Nanobody variants against a Reichenbachiella nitric oxide dioxygenase

The target, nitric oxide dioxygenase from Reichenbachiella: MTNTVAITPYNKKLVRATFWMVEPKADEAAEIFYTKLFEMSPELRPLFKGNMRDQGKRMMEMLSTVVKGLNTLDVLAPLVRSMGRRHVNYGIKTEHYNMAAAALMYSLKEELQENWNEEVESAWLEVYQTVSDIMQSA

The starting nanobody (VHH): EVQLVESGGGLVQAGGSLRLSCAASGFTFTTLATGWYRQAPGKQRVVVASIDEDGYTEYPDSVKGRFTISRDNAKNTVYLQMNSLKPEDTAVYYCAKIVWGGTISVHWGQGTQVTVSS

The predicted pose of the binder on its target:
Amino acid sequence: MTNTVAITPYNKKLVRATFWMVEPKADEAAEIFYTKLFEMSPELRPLFKGNMRDQGKRMMEMLSTVVKGLNTLDVLAPLVRSMGRRHVNYGIKTEHYNMAAAALMYSLKEELQENWNEEVESAWLEVYQTVSDIMQSA
Amino acid sequence: EVQLVESGGGLVQAGGSLRLSCAASGFTFTTLATGWYRQAPGKQRVVVASIDEDGYTEYPDSVKGRFTISRDNAKNTVYLQMNSLKPEDTAVYYCAKIVWGGTISVHWGQGTQVTVSS
């Protein structure tokens, strides 16, 4: 029934391989992501209270869980939609998800250096869009 | 380590009701979400109810209005009240918890059979 988002097997492999390279530097990747996100969308900064290091760790763990579970996203959907609802409660809009996508691509590009190319970017955007769609379906 | 045990399944006539329980035992992890899933013979396992950390519940259209998920945190138990049961609800019902304990992990029960006769 559900029209599953068609993340190609090739793109899944590409995302997993490149995420494996980033994972040892997850704290740095998270810091770059939030720095870039807040540069692009300063209005989001007041929504993030408390310890940003802990926030970054949770974000990267969620990303890891999604990347490792790309073949079983339906099982994870309750968690993903719960995250989406919290974002709505904080006032997050569709445009903010687009800016977060750009911030994520920026962070991954900085971490992957010569391993970043258009093919890798396209694969990550496809995964991000799939997850973002689930989050916003709440 | 979390262990989940489903109970409350059985044979019921169409139009009837059942209440499933999912008792968690073992240890405390932060529960991020709990879901009830079902799998009919030859079909894929699908979610039929979920409750998140904040108590927000969700249901697919096929069961909305008939099924209600609830929880009792003091008993570490999640329930699925199933009303107006139909033969197409016949399946093995599983509970699963998505938990945080340094990593995110999914823990499954062994399942309980629900059979709805016409």
């Amino acid at each position: 029934m559900t029209n599953t988002v068609a993340i190609t097997p090739y793109n899944k492999k590409l995302v997993r391989a490149t995420f494996w390279m980033v994972e040892p530097k997850a704290d740095e990747a998270a810091e770059i992501f939030y720095t870039k996100l807040f540069e692009m969308s300063p209005e989001l900064r007041p929504l993030f209270k408390g310890n940003m290091r802990d926030q970054g760790k949770r974000m990267m763990e969620m990303l890891s869980t999604v990347v490792k579970g790309l073949n079983t996203l339906d099982v994870l959907a309750p968690l993903v939609r719960s995250m989406g609802r919290r974002h709505v409660n904080y006032g997050i809009k569709t445009e903010h998800y687009n800016m977060a996508a750009a911030a994520l691509m920026y962070s991954l590009k900085e971490e992957l250096q010569e391993n970043w190319n258009e093919e890798v970017e396209s694969a990550w955007l496809e995964v991000y869009q799939t997850v973002s769609d689930i989050m916003q379906s709440a | 380590e979390v262990q989940l045990v489903e109970s409350g399944g059985g044979l019921v006539q169409a139009g009837g009701s059942l209440r499933l329980s999912c008792a968690a035992s073992g240890f405390t992890f932060t529960t991020l979400a709990t879901g009830w899933y079902r799998q009919a013979p030859g079909k894929q396992r699908v979610v039929v109810a979920s409750i998140d950390e904040d108590g927000y519940t969700e249901y697919p259209d096929s069961v909305k209005g008939r099924f209600t998920i609830s929880r009792d945190n003091a008993k570490n138990t999640v329930y699925l009240q199933m009303n107006s049961l139909k033969p197409e609800d016949t399946a093995v019902y599983y509970c699963a918890k998505i938990v945080w304990g340094g990593t995110i992990s999914v823990h499954w029960g062994q399942g309980t059979q629900v059979t709805v006769s016409s």

The site is mostly helical. Target V75, P78 and L79 form a hydrophobic patch, covered by the binder's CDR1, CDR3 and nearby framework. On one side, target R81, S82, R85 and R86 face the acidic CDR2; on the other, target E61 and T65 meet CDR3. Numbering runs sequentially along each chain, without an antibody scheme.

Every effect described here rests on a computed assessment of a predicted structure, so neither structures nor outcomes are measured. Each mutant is built on, and compared with, the best design so far, initially the starting nanobody.

The first mutant swaps D to Q at position 52 and Y to F at position 56, both in CDR2, and is predicted to be strongly deleterious. In the starting binder, D52 hydrogen-bonds to target S82 and forms a salt bridge with target R85, against which binder Y56 rests. The mutant cannot be placed reliably, so the lost negative charge is only a plausible cause.

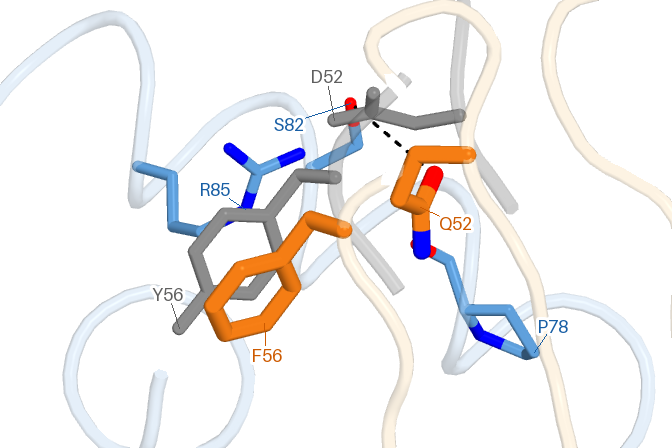
D to Q at position 52 and Y to F at position 56, with old side chains gray, new ones orange, and target P78, S82 and R85 blue. Dashes in these pictures mark polar contacts in a single prediction; the text counts only contacts that most of the models share.

Swapping Y to Q at position 56 and W to Y at position 100 is predicted to be neutral. Glutamine still lies against target R85, suggesting that this contact needs no aromatic ring. In CDR3, the smaller Y100 only grazes target E61, where tryptophan packs more fully. Neither swap is kept.

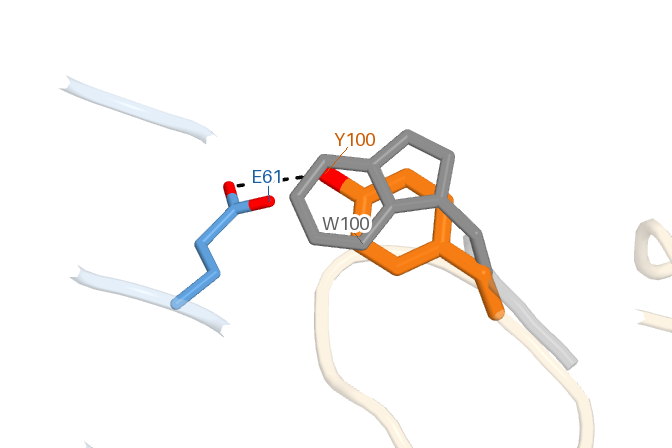
W to Y at position 100, with target E61.

With D to Y at position 52 and D to E at position 54, the modelled interaction gets much weaker. No dependable binding mode emerges. Glutamate preserves the charge that binder D54 offers target R86, whereas tyrosine replaces the small acid beside target S82 and R85 with a bulky neutral ring, making it the likelier cause.

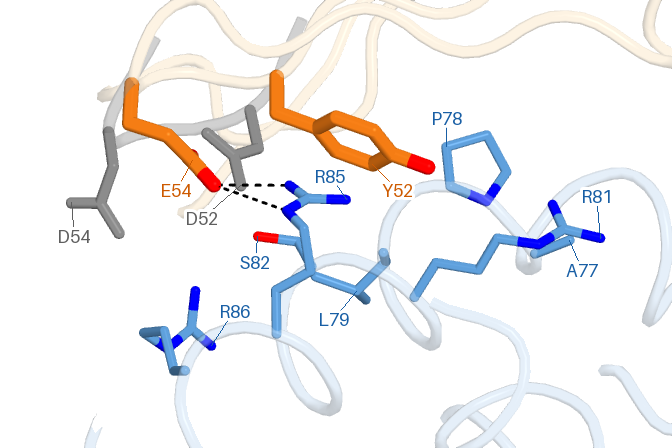
D to Y at position 52 and D to E at position 54, with target residues including S82, R85 and R86.

Combining D to N at position 52 with E to G at position 53 gives a large predicted loss. The swaps remove the acids that pair with target R85 and R86, and the binder's placement becomes uncertain. Asparagine is close to aspartate in shape, which points to charge, although glycine could also loosen the loop.

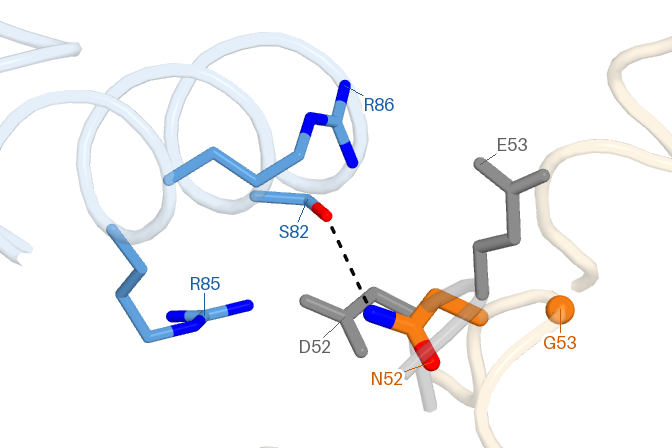
D to N at position 52 and E to G at position 53, with target S82, R85 and R86.

On its own, Y to R at position 56 is predicted to be harmful. The new arginine still lies along target R85, but now brings a positive charge close to it. Repulsion is a reasonable explanation, since neutral glutamine appears to be tolerated here.

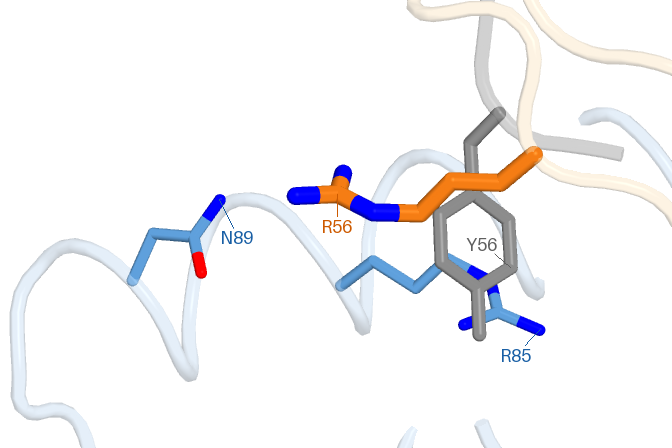
Y to R at position 56, with target R85 and N89.

The pair E to D at position 53 and S to T at position 105 is predicted to be harmless. The shorter acid keeps the salt bridge to target R86, and binder position 105, in CDR3, makes no consistent contact with either side chain. The starting nanobody remains the best design so far.

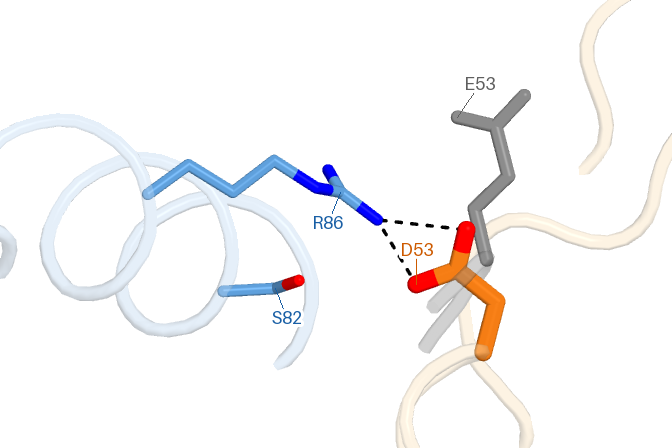
E to D at position 53, with target S82 and R86.

For I to P at position 98, in CDR3, the predicted effect is strongly negative. Isoleucine sits against target L79, while the proline mutant has no trustworthy placement. Proline restricts the backbone and lacks an amide hydrogen, so it may distort the base of the loop as well as remove hydrophobic contact.

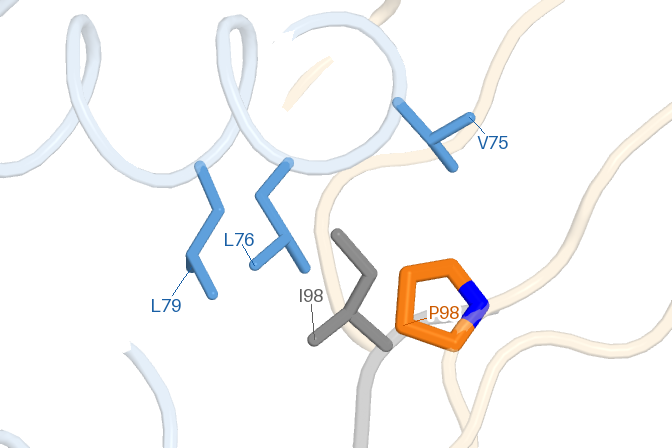
I to P at position 98, with target V75, L76 and L79.

A mutant with Y to R at position 56 and I to L at position 98 is predicted to be highly deleterious. Its contacts are too uncertain to read. The loss exceeds that from binder R56 alone, suggesting that leucine, though similarly hydrophobic, has a less suitable shape beside target L79.

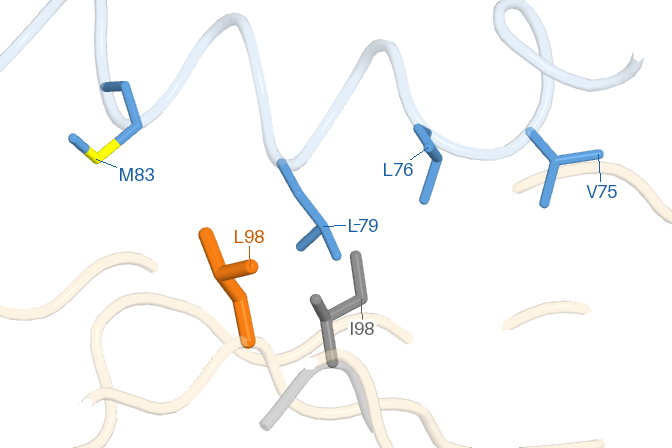
I to L at position 98, with target V75, L76, L79 and M83.

Swapping E to D at position 58, in CDR2, and I to F at position 98 brings a predicted gain. Binder D58 keeps the salt bridges to target R81 and R85 with less packing, while F98 spreads across target L76, P78 and L79. Elsewhere, binder D52 loses its hydrogen bond to target S82, binder D54 its bridge to target R86, and binder I104 its contact with target T65. Neither swap can be credited separately, and both enter the best design so far.

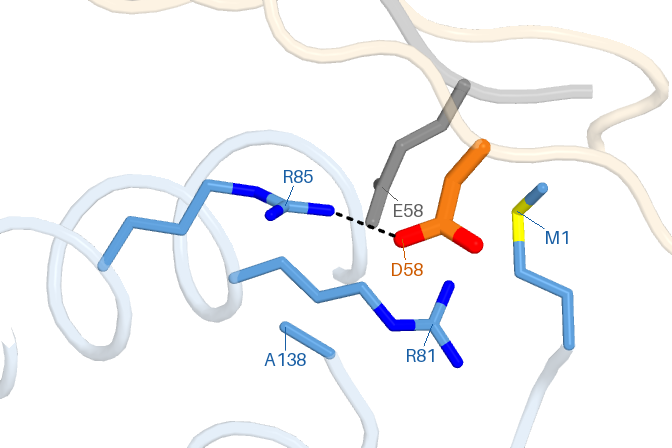
E to D at position 58, with target M1, R81, R85 and A138.

With E to D at position 53 and D to S at position 58, the modelled interaction is about unchanged. These positions give up their salt bridges to target R81, R85 and R86, while binder D54 gains a hydrogen bond to target N89. The contacts do not fully explain this tolerance, but not every CDR2 acid seems essential. The swaps are not carried forward.

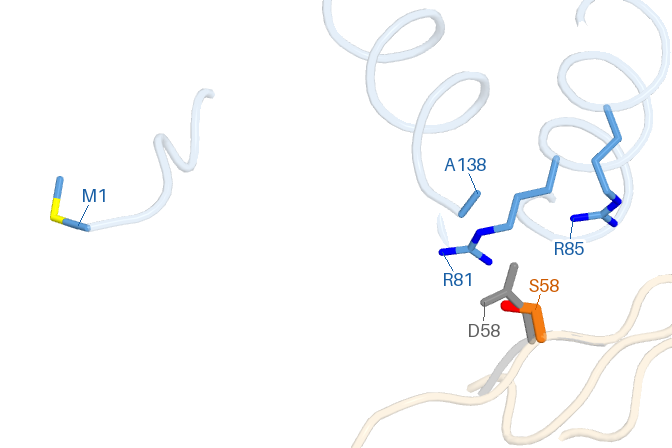
D to S at position 58, with target M1, R81, R85 and A138.

Together, A to I at position 33, in CDR1, and W to R at position 100 are predicted to be beneficial. Isoleucine keeps alanine's contact with target P78 and extends to target L79. Arginine forms a salt bridge with target E61, despite the like charge of target R58 nearby. Binder D52 regains its hydrogen bond, binder I104 returns to target T65, and binder F98 shifts from target P78 and L79 toward V75. Fuller packing and charge pairing may both contribute, and this becomes the best design so far.

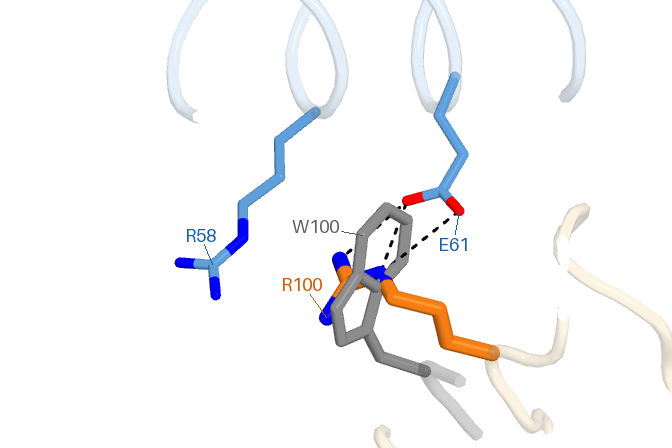
W to R at position 100, with target R58 and E61.

The predicted effect of I to N at position 33 with Y to V at position 56 is neutral. Asparagine stays against target L79 and hydrogen-bonds to target S82 and the backbone of P78, perhaps offsetting lost hydrophobic packing. Valine still meets target R85, and binder F98 regains target L79. The best design so far stands.

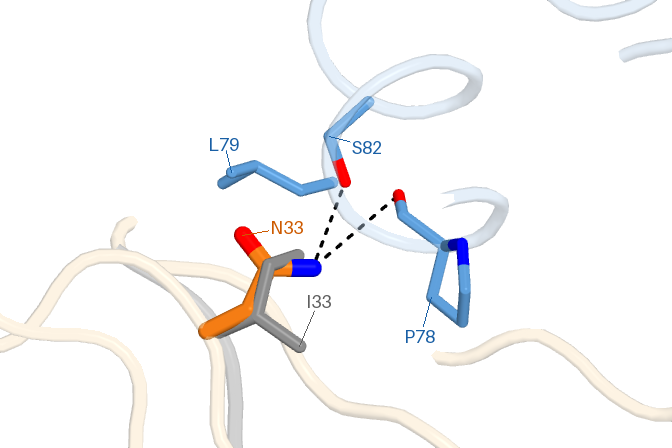
I to N at position 33, with target P78, L79 and S82.

Swapping F to I at position 98, which restores the starting residue, is predicted to be helpful. In this background phenylalanine lies on target V75 and L76, whereas isoleucine contacts target L79. Binder V106 also settles onto target V75, and binder D52 against target S82, so the smaller residue may let the surrounding interface fit better. The swap is kept.

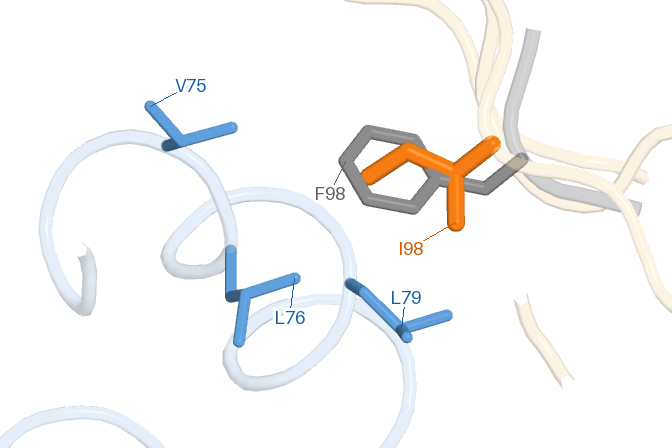
F to I at position 98, with target V75, L76 and L79.

In CDR3, I to T at position 104 with V to A at position 106 produces a large predicted loss. Isoleucine spans target E61, T65 and L79, but threonine retains only T65, and alanine no longer reaches target V75. Binder R100 also loses its salt bridge to target E61. Shrinking these side chains probably leaves the loop poorly seated, though their shares cannot be separated.

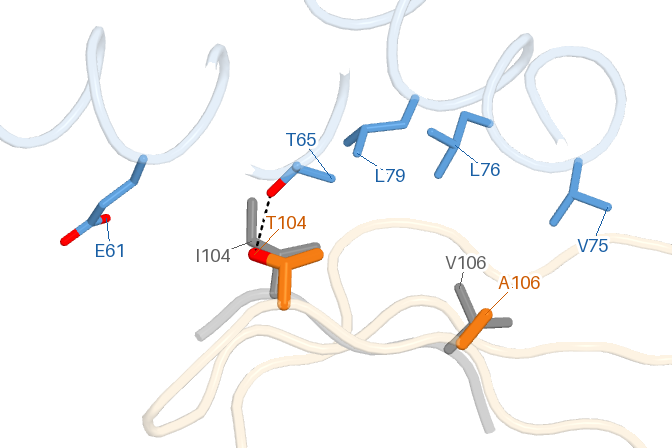
I to T at position 104 and V to A at position 106, with target E61, T65, V75, L76 and L79.

After I to M at position 104, the modelled interaction gets weaker. Methionine keeps contact with target E61 and T65 but, like threonine, misses target L79, and binder R100 stops packing against target R58. Isoleucine's branched, wholly nonpolar side chain seems better suited to spanning this spot.

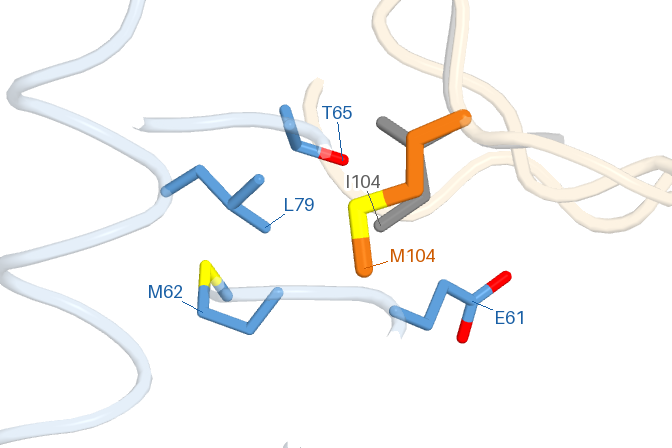
I to M at position 104, with target E61, M62, T65 and L79.

Swapping L to Y at position 32, in CDR1, and R to L at position 100 is predicted to be very harmful. Tyrosine loses the hold that binder L32 has on target L79. Binder L100 contacts that leucine instead, and the salt bridge to target E61 is gone. Binder V47, D54 and V106 also lose contacts with target P78, R86 and V75 respectively, suggesting a wider shift that either swap could cause.

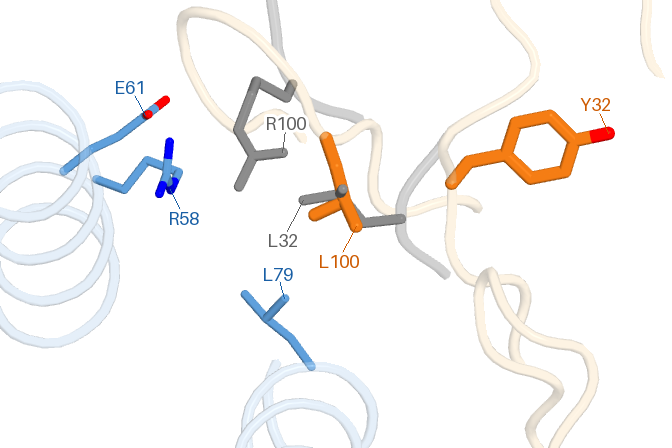
L to Y at position 32 and R to L at position 100, with target R58, E61 and L79.

The overall best design carries A to I at position 33, E to D at position 58 and W to R at position 100. It shows a large predicted gain over the start, and its interface is modelled with confidence.

Its sequence: EVQLVESGGGLVQAGGSLRLSCAASGFTFTTLITGWYRQAPGKQRVVVASIDEDGYTDYPDSVKGRFTISRDNAKNTVYLQMNSLKPEDTAVYYCAKIVRGGTISVHWGQGTQVTVSS

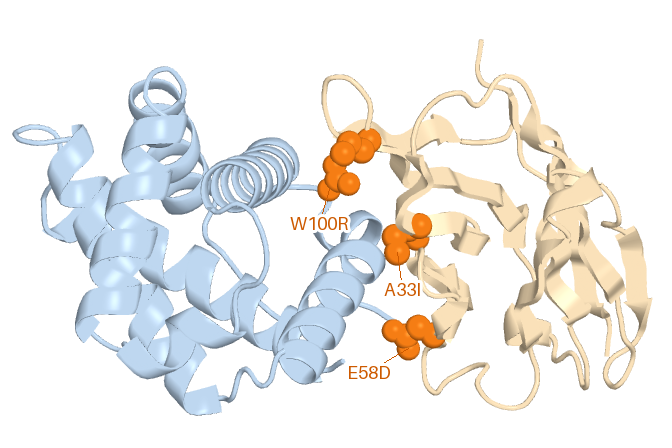
The whole final complex, with the target pale blue, the binder pale orange, and side chains that differ from the start as orange spheres.

Against this target, the predictions favor a hydrophobic center with complementary charges on either side. Branched aliphatic residues, binder L32, I33, I98 and I104, gather around target L79, although a hydrogen-bonding asparagine also appears acceptable at position 33. Binder Y37, V106 and W108 cover target V75. Facing the target's arginines, the predictions favor an acidic CDR2, especially D52: every mutant lacking it fares much worse, though each also carries another swap. Binder positions 53 and 58 seem more forgiving, and position 56 accepts several neutral side chains. On the other flank, arginine at binder position 100, favored together with I33, pairs with target E61.

The predictions argue against positive charge at binder position 56 and against proline or probably leucine at 98, where isoleucine also outranks phenylalanine in the final background. They likewise disfavor methionine at 104, shrinking 104 and 106 together, and combining tyrosine at 32 with leucine at 100.